# Design review: a minibinder against ribosomal protein eS12

Target, small ribosomal subunit protein eS12 from Dictyostelium discoideum: MEGDAPVIAANPLEKNTDPMVALQKVIKESLAVQGVARGLHETVKALDKRTARLCVLASNCDEPNFVRLVKALATEHNIPLIEVPDNKALGEWAGLCKLDKDLAARKVVACSTLVIKTFGKESDDYKFLMEYISKQ

Starting minibinder, 79 residues: QTPFEEAREFSREQGLDEEDYLFMLAIYVFLSREERARLSSEELVRLAARMKRDGFRRFLSVAAQPGGAEALREYLNER

Modelled complex:
């Protein structure tokens, strides 16, 4: 019965295809070189001065007017913007949390927006993320 | 002319520092030209100075209310 089944080898080319995973890693790389500015005031400043190279905005922000302002500024200055679904996750990625002894995040402060001013390196995650954003 | 260009010109005319200018950007993005015209130049400058004290959050909440210019005048009159 099974002796003549076609063999299709699963070749798990483990490429990162989730832009949120790529973004998390890119933020981590940028944090290592102090290239992240967090919060609405720092975001507005960086967008206006064009020191921001990527803007990240949480779509579940409970202040929709913050979203309106950030989007308008990013559009005006042609700065790429990517939305994330969860401001708590963004806060954790941005290091707005306290780690316990098991290195699990505790006391996560929600982050509605941040900007990357300096990328830490041209990782595969960085390249994937930039291509993803350019095709949106 | 975009609201950003208008805010930049007005801020230059009023001699606003960089911090006040950032708050003026928010005013020009959020309020229409018609709504801004209901506020005097002095009121707009006071609003930017108030936002410098109180941050963006309070202004954005007030400006979203119906009757934007009138709501902002009430905001300016609060302690």
């Amino acid at each position: 019965m099974e002796g003549d089944a076609p063999v299709i080898a699963a070749n798990p080319l483990e490429k990162n295809t989730d832009p949120m995973v790529a973004l998390q890693k890119v933020i981590k790389e940028s944090l290592a070189v102090q290239g992240v500015a967090r919060g609405l005031h720092e975001t507005v400043k960086a967008l206006d001065k064009r020191t921001a190279r990527l803007c990240v905005l949480a779509s579940n922000c409970d202040e929709p007017n913050f979203v309106r302002l950030v989007k308008a500024l990013a559009t005006e200055h042609n700065i790429p913007l990517i939305e994330v679904p969860d401001n708590k996750a963004l806060g954790e990625w941005a290091g707005l949390c306290k780690l316990d002894k098991d290195l699990a995040a505790r006391k996560v402060v929600a982050c509605s927006t941040l900007v990357i001013k300096t990328f830490g390196k041209e990782s595969d995650d960085y390249k994937f993320l930039m291509e993803y954003i350019s095709k949106q | 002319q975009t609201p950003f260009e208008e805010a930049r010109e007005f801020s230059r005319e009023q001699g606003l520092d960089e911090e006040d200018y950032l708050f003026m950007l928010a005013i020009y993005v959020f309020l229409s030209r018609e709504e801004r015209a209901r506020l005097s130049s002095e009121e707009l400058v006071r609003l930017a100075a108030r936002m410098k004290r109180d941050g963006f959050r309070r202004f954005l909440s007030v400006a979203a209310q119906p009757g934007g210019a009138e709501a902002l005048r009430e905001y300016l009159n609060e302690r």

The site was a mostly helical surface of the target with a hydrophobic middle formed by Leu40, Val44, Phe66, Leu69, Ala72 and Leu73. Around it lay polar and charged residues, including His41, Lys45, Asp48, Lys49, Glu63, Asn65, Arg68 and Glu76. The binder laid helix 2 across this surface, with further contacts from helices 1 and 5.

All structures and binding outcomes described here were computed by a predictive model, not measured. Each variant was built on the best design so far, called the reference, and compared with it.

## E18A + L25I + L60M

In the binder's helix 2, Glu18 formed a salt bridge with target Lys49 and Leu25 rested against target Asp48. In helix 5, Leu60 touched target Asn65 and Phe66. Once these mutations were in the sequence, predicted affinity was lower, and the starting design remained the reference.

No reliable bound arrangement emerged. Losing the salt bridge may have mattered, but its effect could not be separated from the two changes in hydrophobic shape.

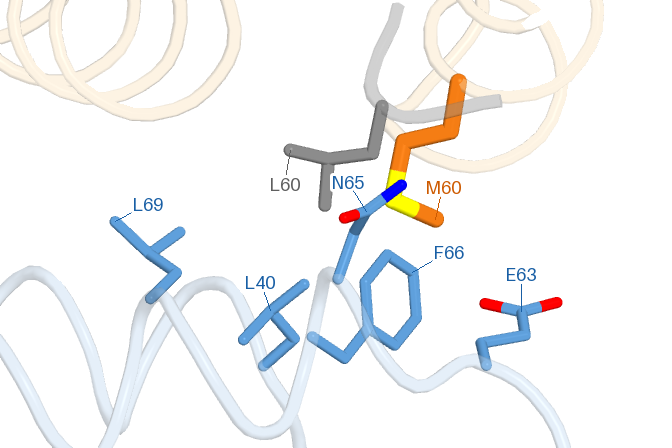
L60M near target Glu63, Asn65 and Phe66, with the old side chain in gray, the new one in orange and target residues in blue. Here and below, any dashes link polar atoms that lie close in one sampled model; some don't hold up in repeat predictions, and the text doesn't count them.

## F4Y + A26F

Binder Phe4, in helix 1, lay against target Ala72, Leu73 and Glu76, while Ala26 in helix 2 touched target Leu69. The prediction flagged a possible affinity loss, and the pair was dropped.

The binder could not be placed with confidence. A hydroxyl may have been costly to bury at position 4, or a ring may have been too large for the space alanine occupied.

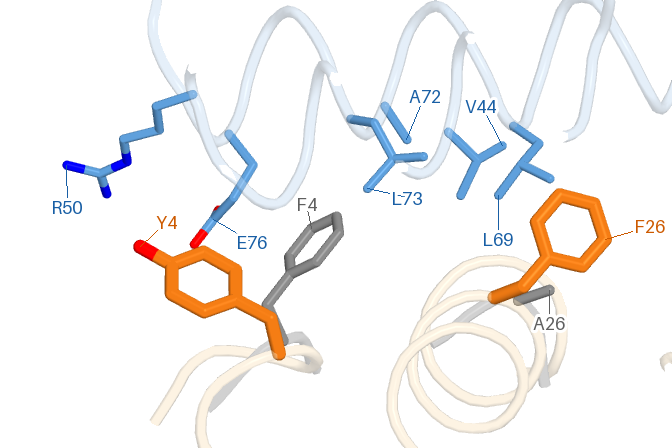
F4Y + A26F laid onto the earlier design's pose, near target Leu69, Ala72, Leu73 and Glu76.

## F4M + Y21F + R57E

Besides Phe4, this variant changed binder Tyr21 in helix 2, which hydrogen-bonded to target Asp48, and Arg57 in helix 5, which paired with target Glu63 and touched Phe66. Set against the reference, its modelled binding was inferior, and it was not kept.

Its position on the target was uncertain. Each mutation had a plausible cost: a lost ring, a lost hydrogen-bond donor, and a negative charge facing a target glutamate.

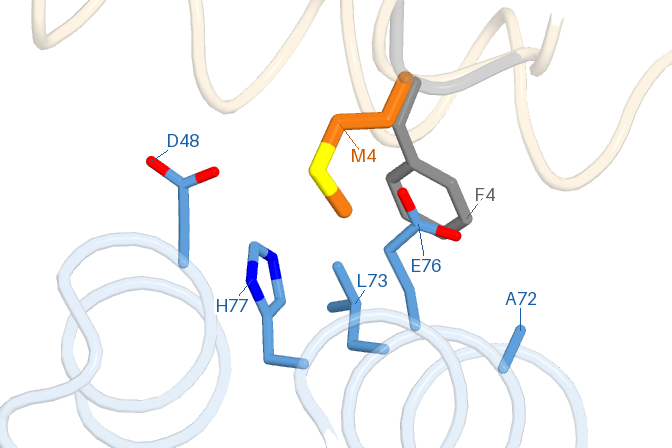
F4M laid onto the earlier design's pose, near target Ala72, Leu73 and Glu76.

## L22I

Binder Leu22, in helix 2, sat against target Lys45 and Asp48. Evaluating L22I suggested poorer predicted binding, so leucine stayed.

There was no dependable complex to explain the loss. Isoleucine branches closer to the backbone than leucine, which may have fitted less well among these particular neighbors.

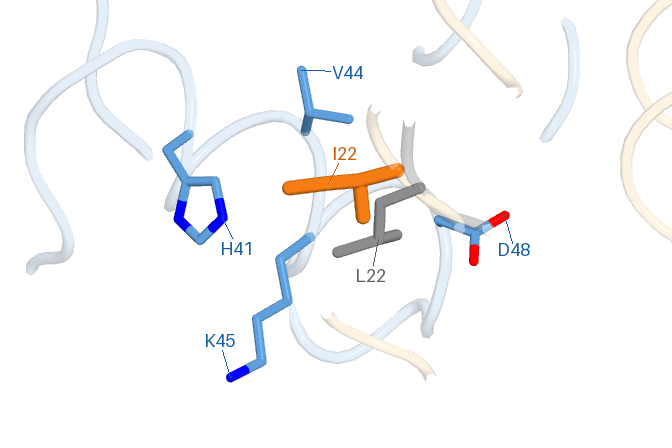
L22I beside target His41, Val44, Lys45 and Asp48.

## F23L + L25F + F30L

All three mutations fell in the binder's helix 2, where Phe23 grazed target His41, Leu25 met target Asp48, and Phe30 lay against target Asn65 and Arg68. Versus the reference, the variant was predicted to bind worse and was set aside.

The model did not settle on a binding mode. Redistributing aromatic bulk along the helix may have spoiled its fit, even though every position stayed hydrophobic.

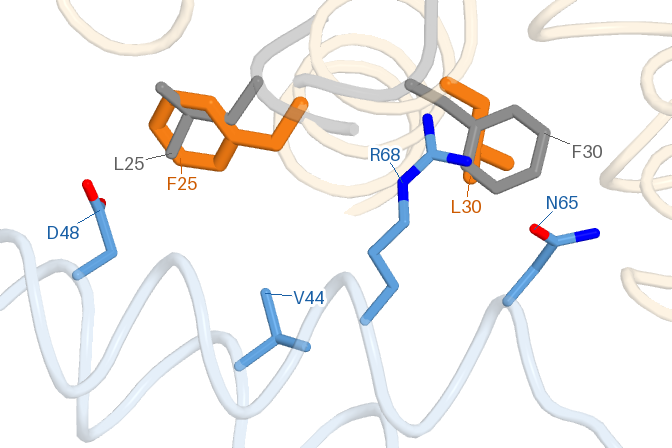
F30L and L25F with target Val44, Asp48, Asn65 and Arg68.

## V29F

Binder Val29, in helix 2, touched only Leu69 on the target. The model indicated that V29F greatly strengthened the interface, and this variant became the reference.

Phe29 reached target Arg68 and Ala72 as well as Leu69. Elsewhere, binder Phe4 gained contact with target Leu69, and binder Arg8 formed a salt bridge with target Asp48. The ring probably covered surface that valine was too short to reach. There were apparent costs too: binder Ala26 and Leu60 lost their packing against target Leu69 and Phe66, respectively, and binder Glu5 came near the like-charged target Glu76.

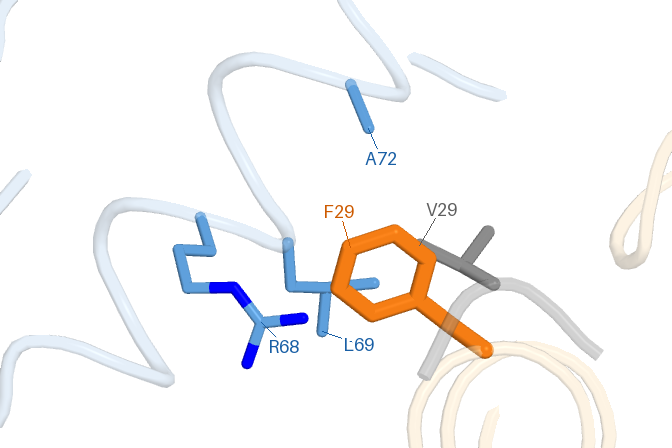
V29F beside target Arg68, Leu69 and Ala72.

## L25V + F29Y + F56L

Binder Leu25 touched target Asp48, Phe29 covered the patch just described, and Phe56 in helix 5 met target Leu40 and Leu69. With these mutations in place, predicted affinity was far lower, and the reference stood.

Tyr29 kept the same partners, but Val25 hardly reached target Asp48 and Leu56 shifted to target Phe66. Binder Leu22 gained target His41, while binder Arg8 lost its links to target Glu76 and His77. The smaller side chains may have altered how the binder sat, although a penalty for the new hydroxyl could not be excluded.

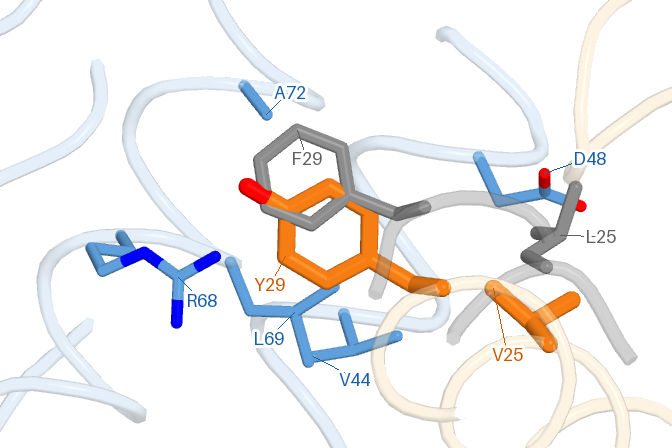
F29Y and L25V with target Asp48, Arg68, Leu69 and Ala72.

## R8Y + F30T + F56I

Binder Arg8, in helix 1, formed salt bridges with target Asp48 and Glu76 and a hydrogen bond with His77. Binder Phe30 touched target Asn65 and Leu69, and binder Phe56 touched target Leu40 and Leu69. The calculation flagged a possible large loss of affinity, and the mutations were discarded.

No trustworthy pose resulted. Removing a charge that linked two acidic residues, along with two rings, probably took away both polar and hydrophobic support.

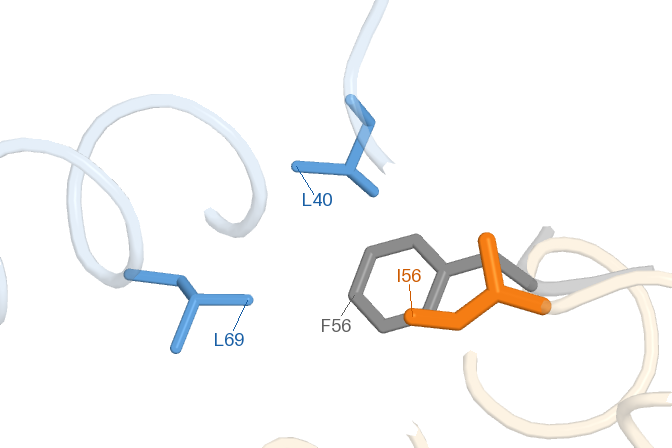
F56I laid onto the earlier design's pose, near target Leu40 and Leu69.

## E18D + F29V + L60M

Binder Glu18 paired with target Lys49, binder Phe29 covered target Arg68, Leu69 and Ala72, and binder Leu60 touched target Glu63 and Asn65. Compared with the reference, this variant's computed binding was far inferior, so it went no further.

Its contacts could not be assigned reliably. The return to valine was the likeliest cause, since the opposite mutation alone had brought a large predicted gain.

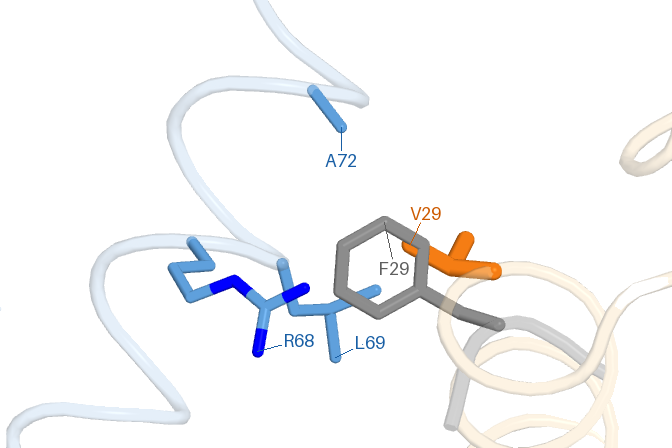
F29V beside target Arg68, Leu69 and Ala72.

## S61E

Binder Ser61, in helix 5, had no consistent contact with the target. Assessment of S61E suggested essentially unchanged predicted binding, and serine was retained.

Glu61 found no lasting partner either, which probably explained the tolerance. Binder Phe56 lost contact with target Leu69 at no evident cost.

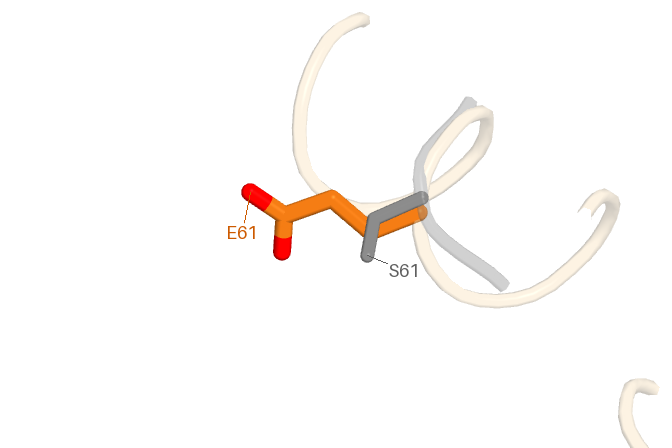
S61E, with no target residue close enough to be drawn.

## F29I

This mutation replaced only the binder ring that spanned target Arg68, Leu69 and Ala72. Relative to the reference, F29I was expected to bind far worse, and Phe29 stayed.

The model found no convincing placement. Hydrophobicity alone therefore seemed insufficient at position 29, where isoleucine, like valine, lacked the reach and flat face of phenylalanine.

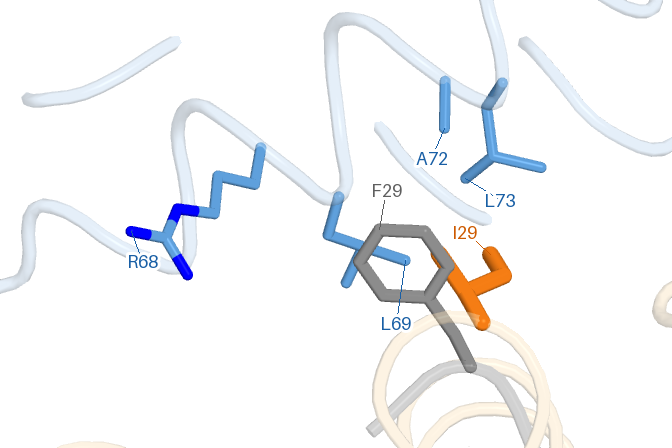
F29I with target Arg68, Leu69, Ala72 and Leu73.

## E18D + F56M + L60F

Binder Glu18 formed its salt bridge with target Lys49. In helix 5, Phe56 met target Leu40 and Leu69, and Leu60 met target Glu63 and Asn65. According to the model, the combination strengthened the interface, and all three mutations joined V29F in the reference.

Asp18 only brushed target Lys49. Met56 touched target Leu40 and Phe66, and Phe60 added target Phe66 to leucine's former partners. Binder Leu22 also gained target His41 and Val44. Moving the ring from position 56 to 60 may have improved packing, but no variant isolated any of the three mutations.

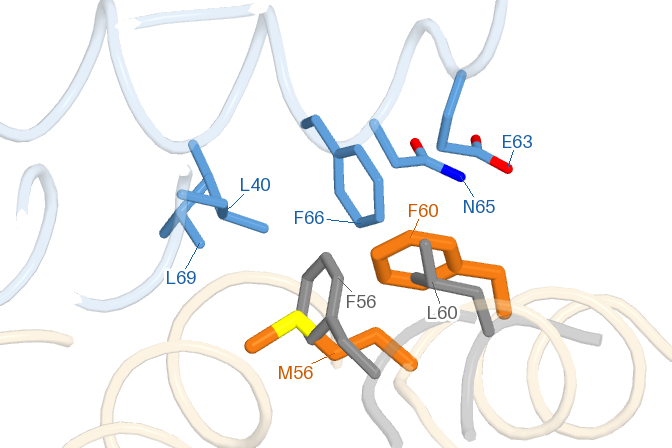
F56M and L60F with target Leu40, Glu63, Asn65, Phe66 and Leu69.

## F4Y + L22Q

Binder Phe4 now lay against target Leu69, Ala72, Leu73 and Glu76, and binder Leu22 against target His41, Val44 and Lys45. Once both were mutated, expected affinity fell sharply, and the reference was unchanged.

The bound geometry was unresolved. Both mutations brought polar groups to largely nonpolar contacts, where they may have shed water without finding hydrogen-bond partners.

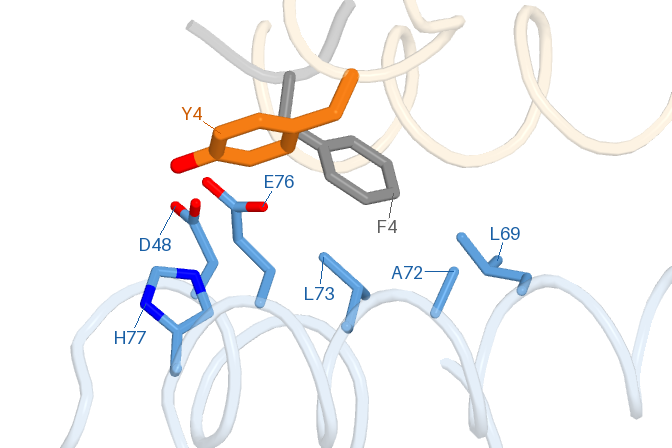
F4Y near target Leu69, Ala72, Leu73 and Glu76.

## Y21K + L22I

Binder Tyr21 leaned on target Asp48 and hydrogen-bonded to it, while neighboring Leu22 touched target His41, Val44 and Lys45. The prediction flagged a possible affinity gain, and the pair was carried into the reference.

Lys21 formed a salt bridge with target Asp48, Ile22 kept leucine's partners, and binder Glu19 gained a salt bridge with target Lys45. Better charge pairing was a plausible reason. L22I alone had fared worse in the starting design, so either lysine outweighed its cost or isoleucine suited the changed surroundings.

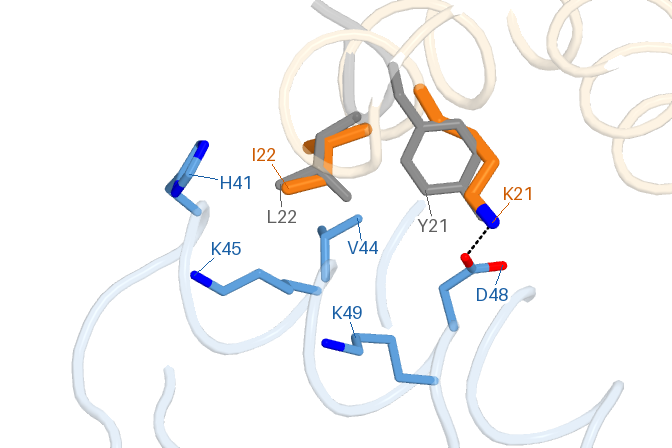
Y21K + L22I with target His41, Val44, Lys45 and Asp48.

## R57Y

By this point, binder Arg57 formed a salt bridge with Asp62 in a target loop and rested on target Phe66. Set against the reference, R57Y showed inferior predicted binding, and arginine was kept.

Tyr57 touched target Glu63 and Phe66 but could not form the salt bridge. Packing apparently did not make up for a positive charge beside this acidic loop, a reading consistent with the earlier variant containing R57E.

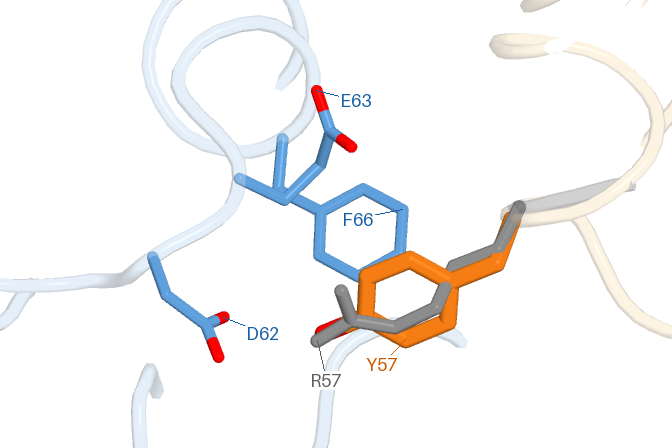
R57Y beside target Asp62, Glu63 and Phe66.

## I22H + A26Y + M56Y

Binder Ile22 touched target His41, Val44 and Lys45, binder Ala26 lightly met target Leu69, and binder Met56 rested on target Leu40. Modelling these mutations suggested much poorer binding, and none was adopted.

His22 shifted toward target Lys49 and hydrogen-bonded to Asp48. Tyr26 hydrogen-bonded to target His41 and touched Val44 and Leu69, while Tyr56 met target Leu40 and His41. However, binder Lys21 and Arg57 lost their salt bridges, and binder Phe60 lost target Glu63. The three rings probably made their contacts at the expense of more valuable ones.

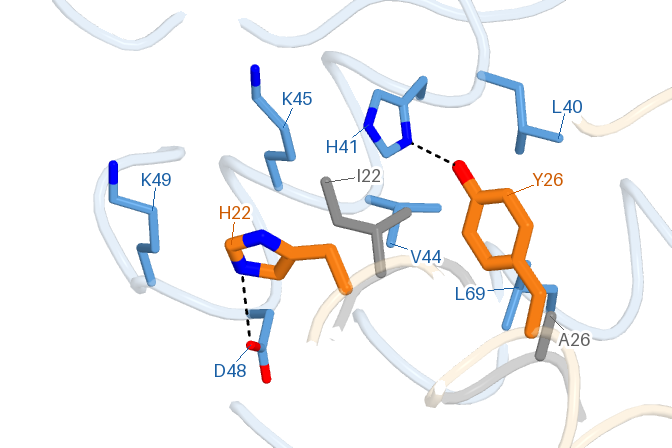
I22H and A26Y with target His41, Val44, Lys45, Asp48, Lys49 and Leu69.

## The resulting design

The best design carried E18D + Y21K + L22I + V29F + F56M + L60F. It was predicted to bind far better than the start, with a confidently modelled interface.

Final sequence: QTPFEEAREFSREQGLDDEDKIFMLAIYFFLSREERARLSSEELVRLAARMKRDGMRRFFSVAAQPGGAEALREYLNER

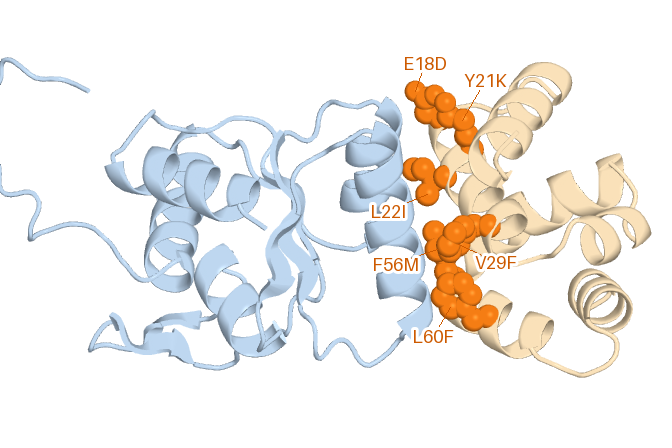
The whole final complex, with the target in pale blue, the binder in pale orange and side chains that differ from the start as orange spheres.

## What this target wants from a binder

The predictions most clearly favored phenylalanine at binder position 29, against target Arg68, Leu69 and Ala72. Binder Phe4 and Phe30 shared target Leu69 with it, and binder Leu25 rested on target Asp48. Variants replacing any of those three fared worse, though always with other mutations present. Near target Leu40 and Phe66, the favored binder pairing was flexible Met56 with aromatic Phe60, which arrived together with Asp18. Position 22 appeared to suit an aliphatic side chain, with the choice of leucine or isoleucine possibly depending on its neighbors.

Around that core, the predictions favored complementary charges. Binder Arg8 paired with target Asp48 and Glu76, binder Lys21 with target Asp48, and binder Arg57 with target Asp62. Binder Asp18 and Glu19 paired with target Lys49 and Lys45, respectively, in the final model.

Single mutations argued against valine or isoleucine at position 29 and against trading Arg57 for tyrosine. With less certainty, combined mutations argued against tyrosine at position 4, polar residues at 22 and large rings at 26. Overall, the predictions favored hydrophobic side chains that covered the middle of the site while leaving the surrounding salt bridges intact.